# A nanobody against PaaD, change by change

The surface this nanobody covered was a patch of β-strands and an adjoining loop on the phenylacetic acid degradation protein PaaD from Actinomycetota. It combined several acidic side chains with arginines and small nonpolar residues.

Target sequence: MTRTPEDVSAAMHARDDVAHVLGIEIGDVAVDEATVRMTVTKAMTNGLDVCHGGLIFTLADTAMAHASNSNDARSFSTTASIEWVQAATVGDELVATCRATARRGRNTVYDIEVRRGTDEVLIALLRGQTLTVGGAVAI

Starting nanobody: QLQLVESGGGLVQAGGSMRLSCAASGSISLFRMGWHRQAPGKQRELVAAIFRGSTEYDDSVKGRFTISRDNTKNTVYLQMNSLKVEDTAVYYCAREFSRVSSKGDYWGQGTQVTVSS

Predicted starting complex, target first:
Amino acid sequence: MTRTPEDVSAAMHARDDVAHVLGIEIGDVAVDEATVRMTVTKAMTNGLDVCHGGLIFTLADTAMAHASNSNDARSFSTTASIEWVQAATVGDELVATCRATARRGRNTVYDIEVRRGTDEVLIALLRGQTLTVGGAVAI
Amino acid sequence: QLQLVESGGGLVQAGGSMRLSCAASGSISLFRMGWHRQAPGKQRELVAAIFRGSTEYDDSVKGRFTISRDNTKNTVYLQMNSLKVEDTAVYYCAREFSRVSSKGDYWGQGTQVTVSS
């Protein structure tokens, strides 16, 4: 009946056009956990020649989407707060790691850390919340 | 560019033990790391993988091989006990990201393990 976290994640990723445009790859997933990565390309830079902050947010949000739907119960984001700590530049491999930190009823709070993979430098911190609305994840 | 260098291979008698090391030139703590092997005339196969505290083993090596990591030294280990002739292969260290594909994006040069009867 309920799919594994890996199966749900693969189904979600297969249909995620934004992730494919950005080259976001889905790593290991488990209930309430997910890791995703993205390598900064020139197309992702802003006018100061660094990775656009919105794309760093998109990477972190993608990790939360996979973590929050990992138990095959449809969930979507309700709030998020991000701290951009350090700029990322072309060629940087960014890894977002998401974990649940609190749950009450259908509401779950996640912490997401975005780090540069080569040296683990912290790029951004996101705290988000999701609401589980029921039903299986699409597909 | 991440560099991975394997060491510890060599000749060992069946029933013996051997420990492989994989030294990385940068952080590996955020990534899944794997040991793969390729026997003569065979395709490369995953032997063991580690991500954080979770480990995974091919059925043929469960109970005999142990993967571990030391993130402060950026090093991955493969302890191989009760070695069999069929364990003879070139062993490769890889950095991996997705369990589903098990495809490494950085690979070492390999270290030969030869198990004699």

Numbering runs sequentially along each chain, with no antibody scheme, and residues belong to the binder unless marked as the target's. At the start, the binder's CDR1 loop lay against the target loop from G117 to E120 and reached across to target V95 and D28. CDR3 covered the strands bearing target E25 to D28 and T35 to R37.

Each variant was made from, and compared with, the best design so far, called the reference. All structures and effects on binding were computed, and none was tested by experiment.

## Variant 1: S29→F and F31→Y

The predicted effect of S29→F with F31→Y was a large decrease in binding. In the reference, S29 hydrogen-bonded to target E120, and F31 rested against target E93, V95 and G117. The variant could not be placed reliably on the target. Phenylalanine cannot replace serine's side-chain hydrogen bond, which may have mattered, but the two changes were not separated. Both were dropped.

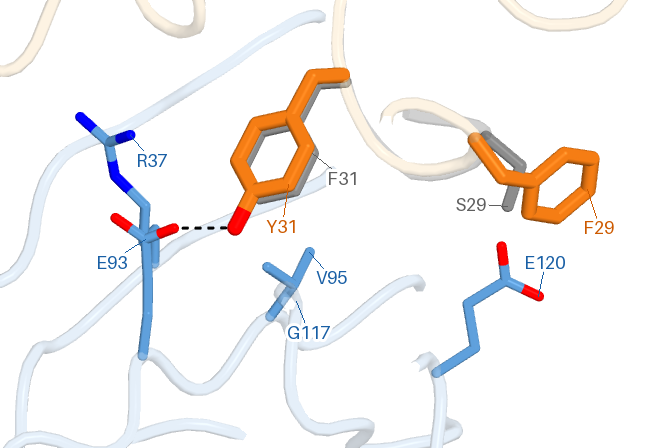
S29→F and F31→Y, with old side chains in gray, new ones in orange, and target R37, E93, V95, G117 and E120 in blue. Throughout, dashed lines are the polar contacts of just the one model drawn; the text counts only contacts that most of the models share.

## Variant 2: G26→H

Against the reference, G26→H was predicted to make a better binder. Glycine had only grazed target T118, whereas histidine settled against it, probably helping by covering more of the target loop. Elsewhere, D105 lost its salt bridge to target R37 but also its proximity to the like-charged target E93. H26 was carried forward.

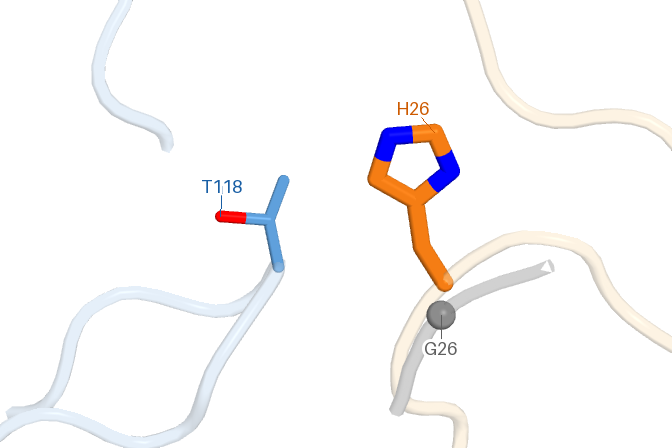
G26→H beside target T118.

## Variant 3: R52→T

After R52→T, the predicted affinity was about the same. This CDR2 arginine had made only glancing contact with target T97, and threonine found no lasting partner. Binder F97 gained contact with target V95, without net benefit. Position 52 apparently contributed little, and the reference kept arginine.

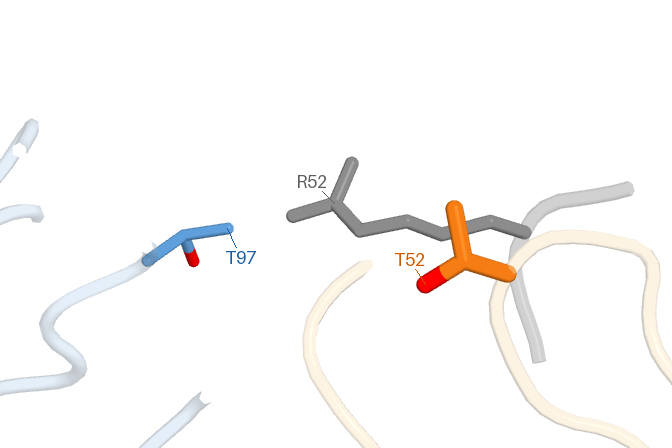
R52→T with target T97.

## Variant 4: S27→Y

S27→Y was expected to lower affinity sharply. S27 had formed a backbone-to-backbone hydrogen bond with target T118, while also touching and hydrogen-bonding to target E120. With tyrosine, no dependable binding arrangement emerged. A large ring may have been hard to fit where the two backbones came so close. Serine stayed.

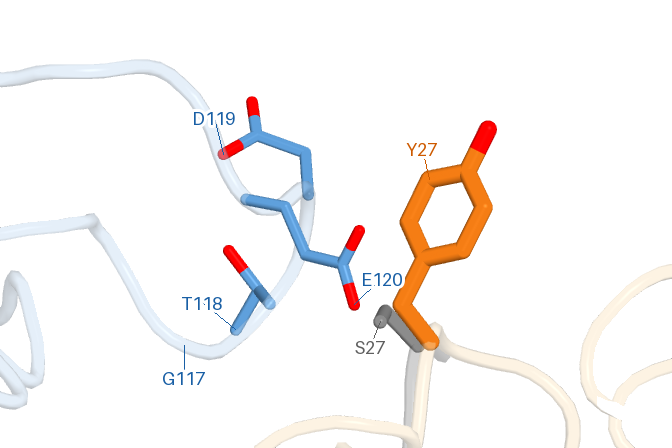
S27→Y with target G117, T118, D119 and E120.

## Variant 5: R32→K

For R32→K, the model expected binding to fall. Arginine had formed a salt bridge with target D28, but lysine held no steady contact despite carrying the same charge. Its shorter reach and different hydrogen-bonding geometry may have suited that aspartate less well. The change was discarded.

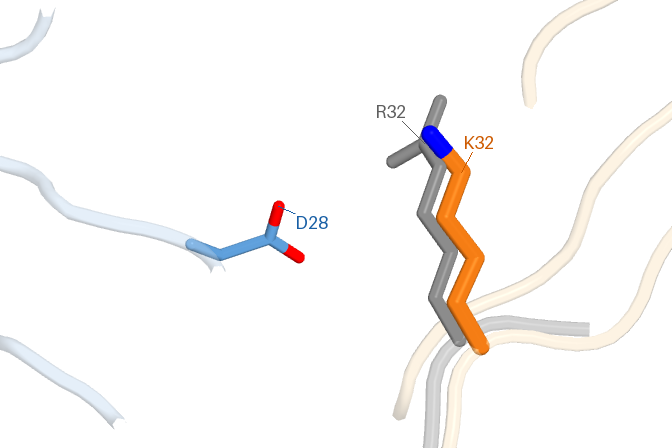
R32→K with target D28.

## Variant 6: R32→N

The predicted effect of R32→N was an increase in binding. Asparagine replaced the salt bridge to target D28 with a hydrogen bond. R99 regained the packing and backbone hydrogen bond to target D28 seen in the starting design, and V100 met target E6. Meanwhile, F51 lost contact with target D28, and F97 with target E25.

Taken with the lysine result, this suggested that a well-placed polar group, and the adjustments around it, mattered more than positive charge. N32 joined the reference.

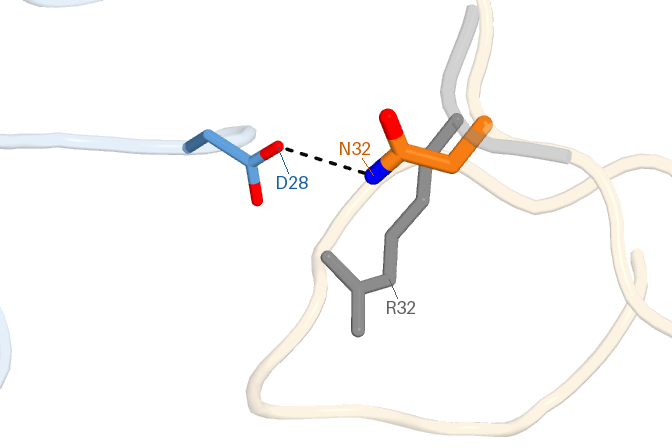
R32→N with target D28.

## Variant 7: H26→E

H26→E was predicted to leave a poorer binder than the reference. Glutamate still lay against target T118. Farther away, R99 lost its backbone hydrogen bond to target D28, and F97 recovered contact with target E25. A negative charge may have been unwelcome beside a loop bearing target D119 and E120. H26 was retained.

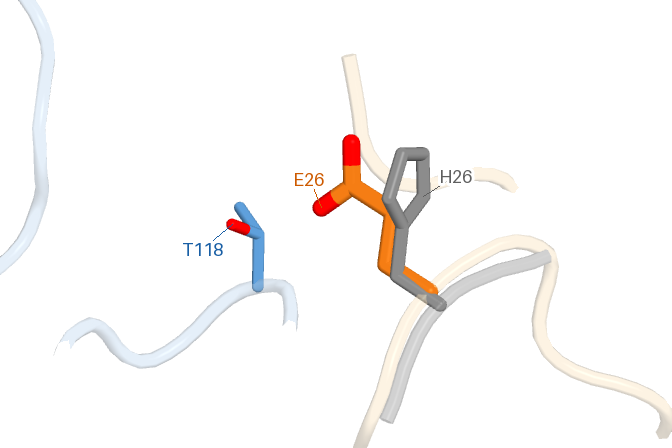
H26→E beside target T118.

## Variant 8: V100→T

After V100→T, the modelled affinity was essentially unchanged. Both side chains touched E6 in a target helix. Threonine has nearly the shape of valine, and this contact seemed indifferent to a hydroxyl replacing a methyl group. The reference kept V100.

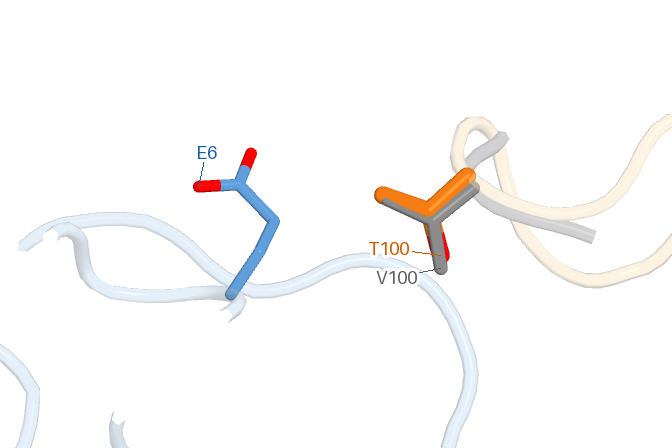
V100→T with target E6.

## Variant 9: E96→M and F97→W

Together, E96→M and F97→W were expected to raise affinity. Position 96 had no stable target contact before or after. Tryptophan kept phenylalanine's packing against target I26, G27, T35, V36 and R37, extended it to target V95, and added hydrogen bonding to the backbone of target E25 and I26.

An indole offers a broader face than a phenyl ring, plus an NH donor, which plausibly suited the exposed strand around target G27. The contacts pointed toward W97, but a contribution from M96 could not be excluded. Both changes were carried forward.

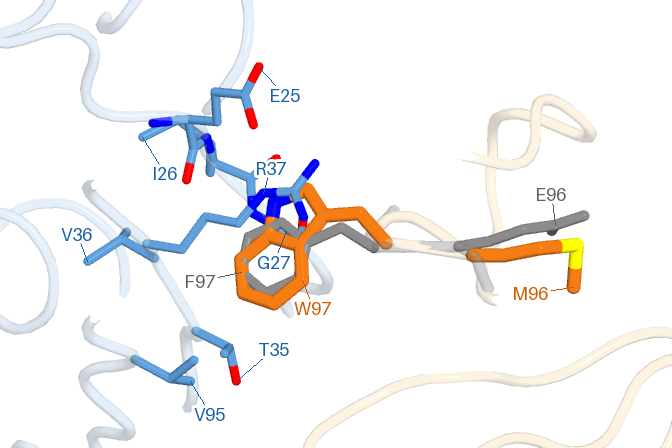
E96→M and F97→W with target E25 to G27, T35 to R37, and V95.

## Variant 10: S27→R and R95→L

For S27→R with R95→L, the model expected binding to fall steeply. S27 had hydrogen-bonded to target T118 and E120, while R95 had formed a salt bridge with target E93 despite lying near the positive target R37. The variant gave no trustworthy complex. Crowding at position 27, removal of the salt bridge, or both could have been responsible. Neither change was kept.

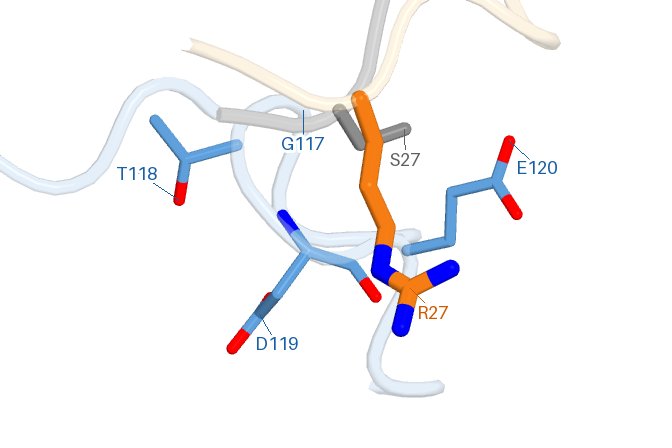
S27→R with target G117, T118, D119 and E120.

## Variant 11: W97→K

The computed effect of W97→K was a large decrease in binding. Lysine made a salt bridge with target E25 and a backbone hydrogen bond to target R37, but gave up tryptophan's broad packing. F31 gained contact with target R37. D105, whose salt bridge to that arginine had returned in the reference, lost it and approached the like-charged target E25. A new ion pair apparently could not replace the ring, so W97 stayed.

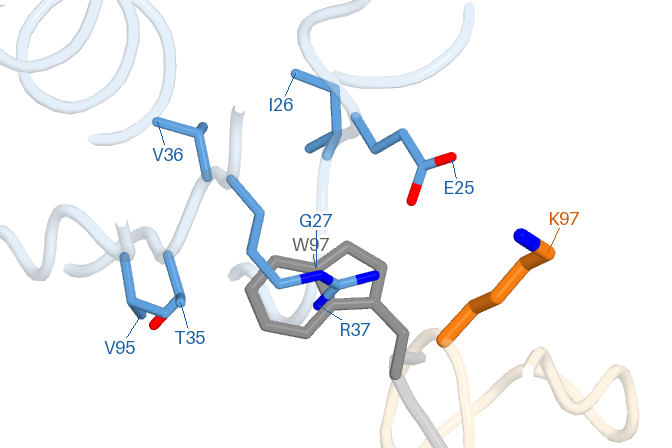
W97→K with target E25 to G27, T35 to R37, and V95.

## Variant 12: R99→I

Against the reference, R99→I was predicted to give a weaker binder. The backbone hydrogen bond to target D28 survived, but packing against that residue disappeared. A long, flexible, positive side chain probably lay alongside the aspartate more comfortably than a short, branched hydrocarbon. R99 was retained.

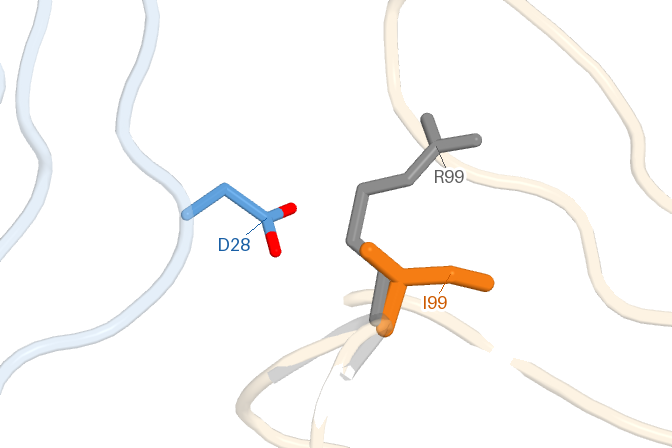
R99→I beside target D28.

## Variant 13: L30→F and W97→F

After L30→F and W97→F, the predicted affinity was far lower. L30 had nestled against target V95 and E120, and W97 had spanned the target strands. The variant found no convincing position on the target. Earlier references had docked with F97, which cast suspicion on the bulkier F30, although that change was not tested alone. Both were dropped.

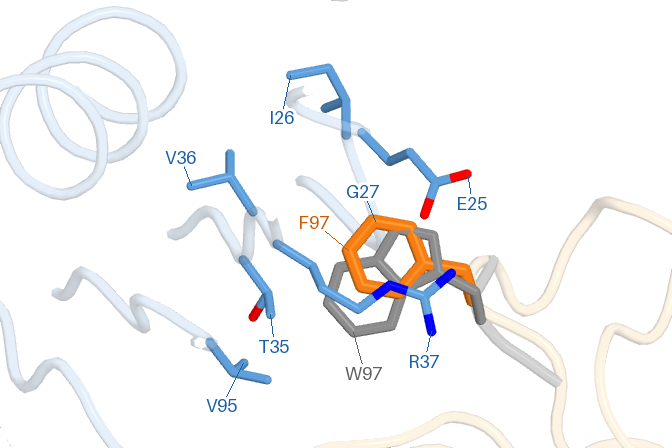
W97→F with target E25 to G27, T35 to R37, and V95.

## Variant 14: F31→H and V100→Y

F31→H with V100→Y was expected to reduce affinity greatly. F31 had covered target E93, V95 and G117, whereas V100 by now only brushed target E6. The new complex was too uncertain for its contacts to be read. A more polar ring over target V95 may have been costly, but so may the added bulk at position 100. The reference stood.

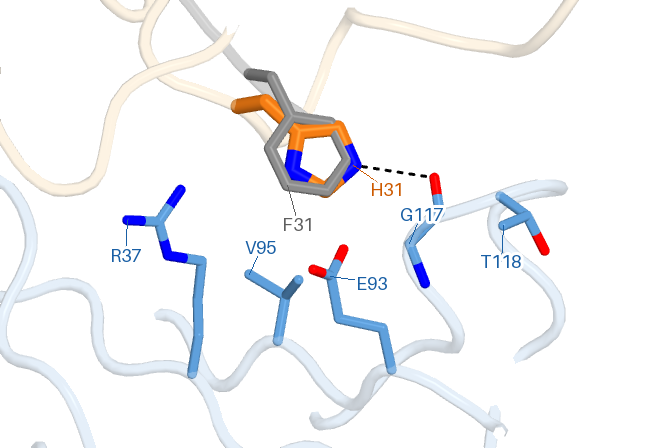
F31→H with target R37, E93, V95, G117 and T118.

## Variant 15: W97→T

For W97→T, the model expected binding to drop sharply. Threonine made only a backbone hydrogen bond to target R37, and D105 lost its salt bridge to the same residue. This small side chain presumably could not cover the strands as the indole had. The change was rejected.

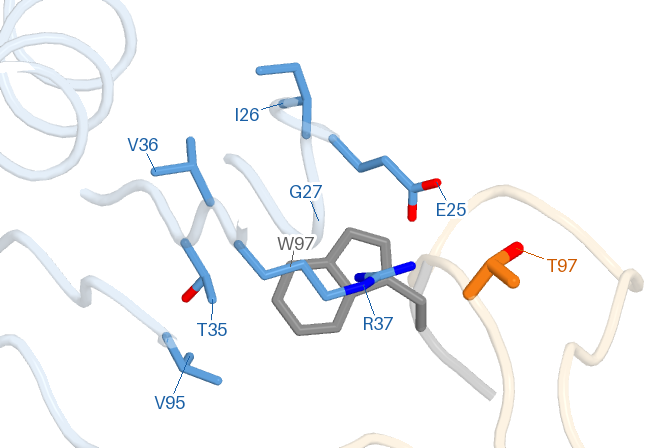
W97→T with target E25 to G27, T35 to R37, and V95.

## Variant 16: W97→Y

The predicted result of W97→Y was a large loss of binding. Tyrosine leaned only on target R37, without the wider packing or the hydrogen bonding to the backbone of target E25 and I26. Aromatic character alone seemed insufficient. Since phenylalanine had packed broadly here, tyrosine's hydroxyl may have kept its ring from seating similarly. W97 remained.

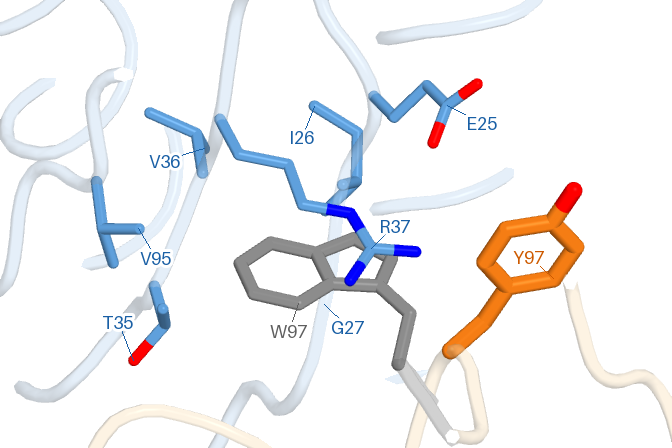
W97→Y with target E25 to G27, T35 to R37, and V95.

## Variant 17: S27→H

S27→H was predicted to yield a poorer binder than the reference. Histidine preserved serine's hydrogen bonds to target T118 and E120 and spread its packing to target T118 and D119. These contacts did not explain the decline, though it agreed with the other changes here in suggesting a preference for a small residue. Serine was kept.

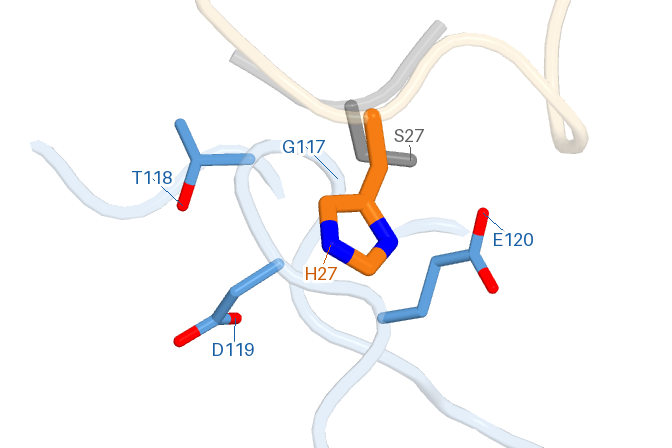
S27→H with target G117, T118, D119 and E120.

## Variant 18: S29→H

After S29→H, the computed affinity was lower. Both residues touched target E120 and hydrogen-bonded to it, so the contacts offered no clear reason for the difference. The reference kept S29.

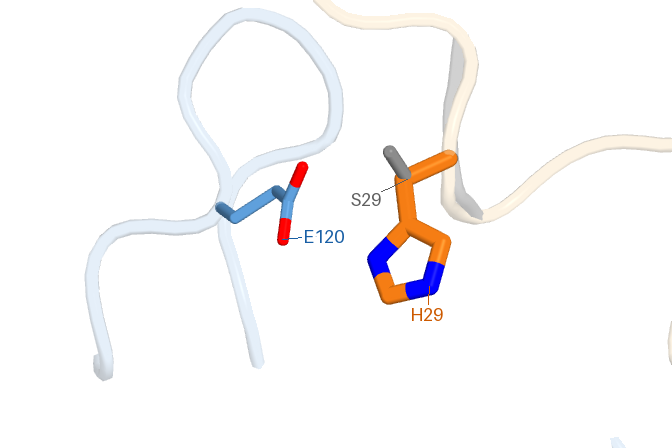
S29→H beside target E120.

## The final design and what this target wants

The best design was variant 9, which carried G26→H, R32→N, E96→M and F97→W. It was predicted to bind far better than the starting nanobody, and its interface was modelled with confidence.

Final nanobody: QLQLVESGGGLVQAGGSMRLSCAASHSISLFNMGWHRQAPGKQRELVAAIFRGSTEYDDSVKGRFTISRDNTKNTVYLQMNSLKVEDTAVYYCARMWSRVSSKGDYWGQGTQVTVSS

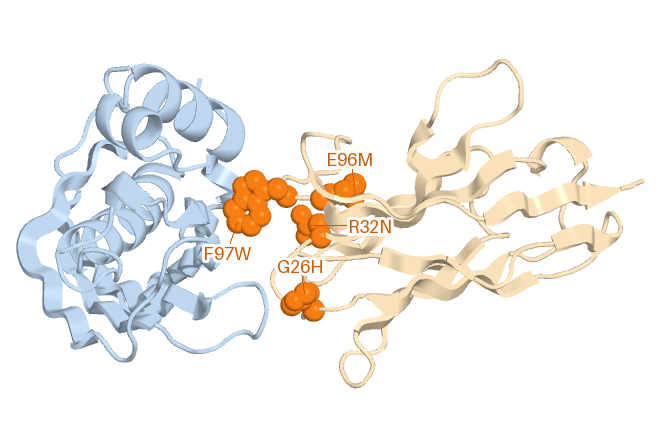
The whole final complex, with the target in pale blue, the binder in pale orange, and side chains that differ from the start as orange spheres.

In CDR3, the predictions favored tryptophan at position 97, lying across the target strands and hydrogen-bonding to their backbone. Lysine, threonine and tyrosine were all very costly there, while the separate value of M96 remained unknown. Arginine was preferred to isoleucine at position 99, beside target D28. R95 and D105 formed salt bridges with target E93 and R37, respectively, though neither was changed alone. Positions 52 and 100 each tolerated threonine.

In CDR1, the predictions favored histidine at position 26 against target T118, small serines at 27 and 29 beside target E120, and asparagine at 32 as a partner for target D28. L30 and F31 supplied nonpolar cover for target V95, although their replacements were tried only in pairs of changes. The predictions argued against glutamate at 26, bulky side chains at 27 or 29, and lysine at 32. Although much of this surface was acidic, they tended to reward close fit and well-placed hydrogen bonds over positive charge alone.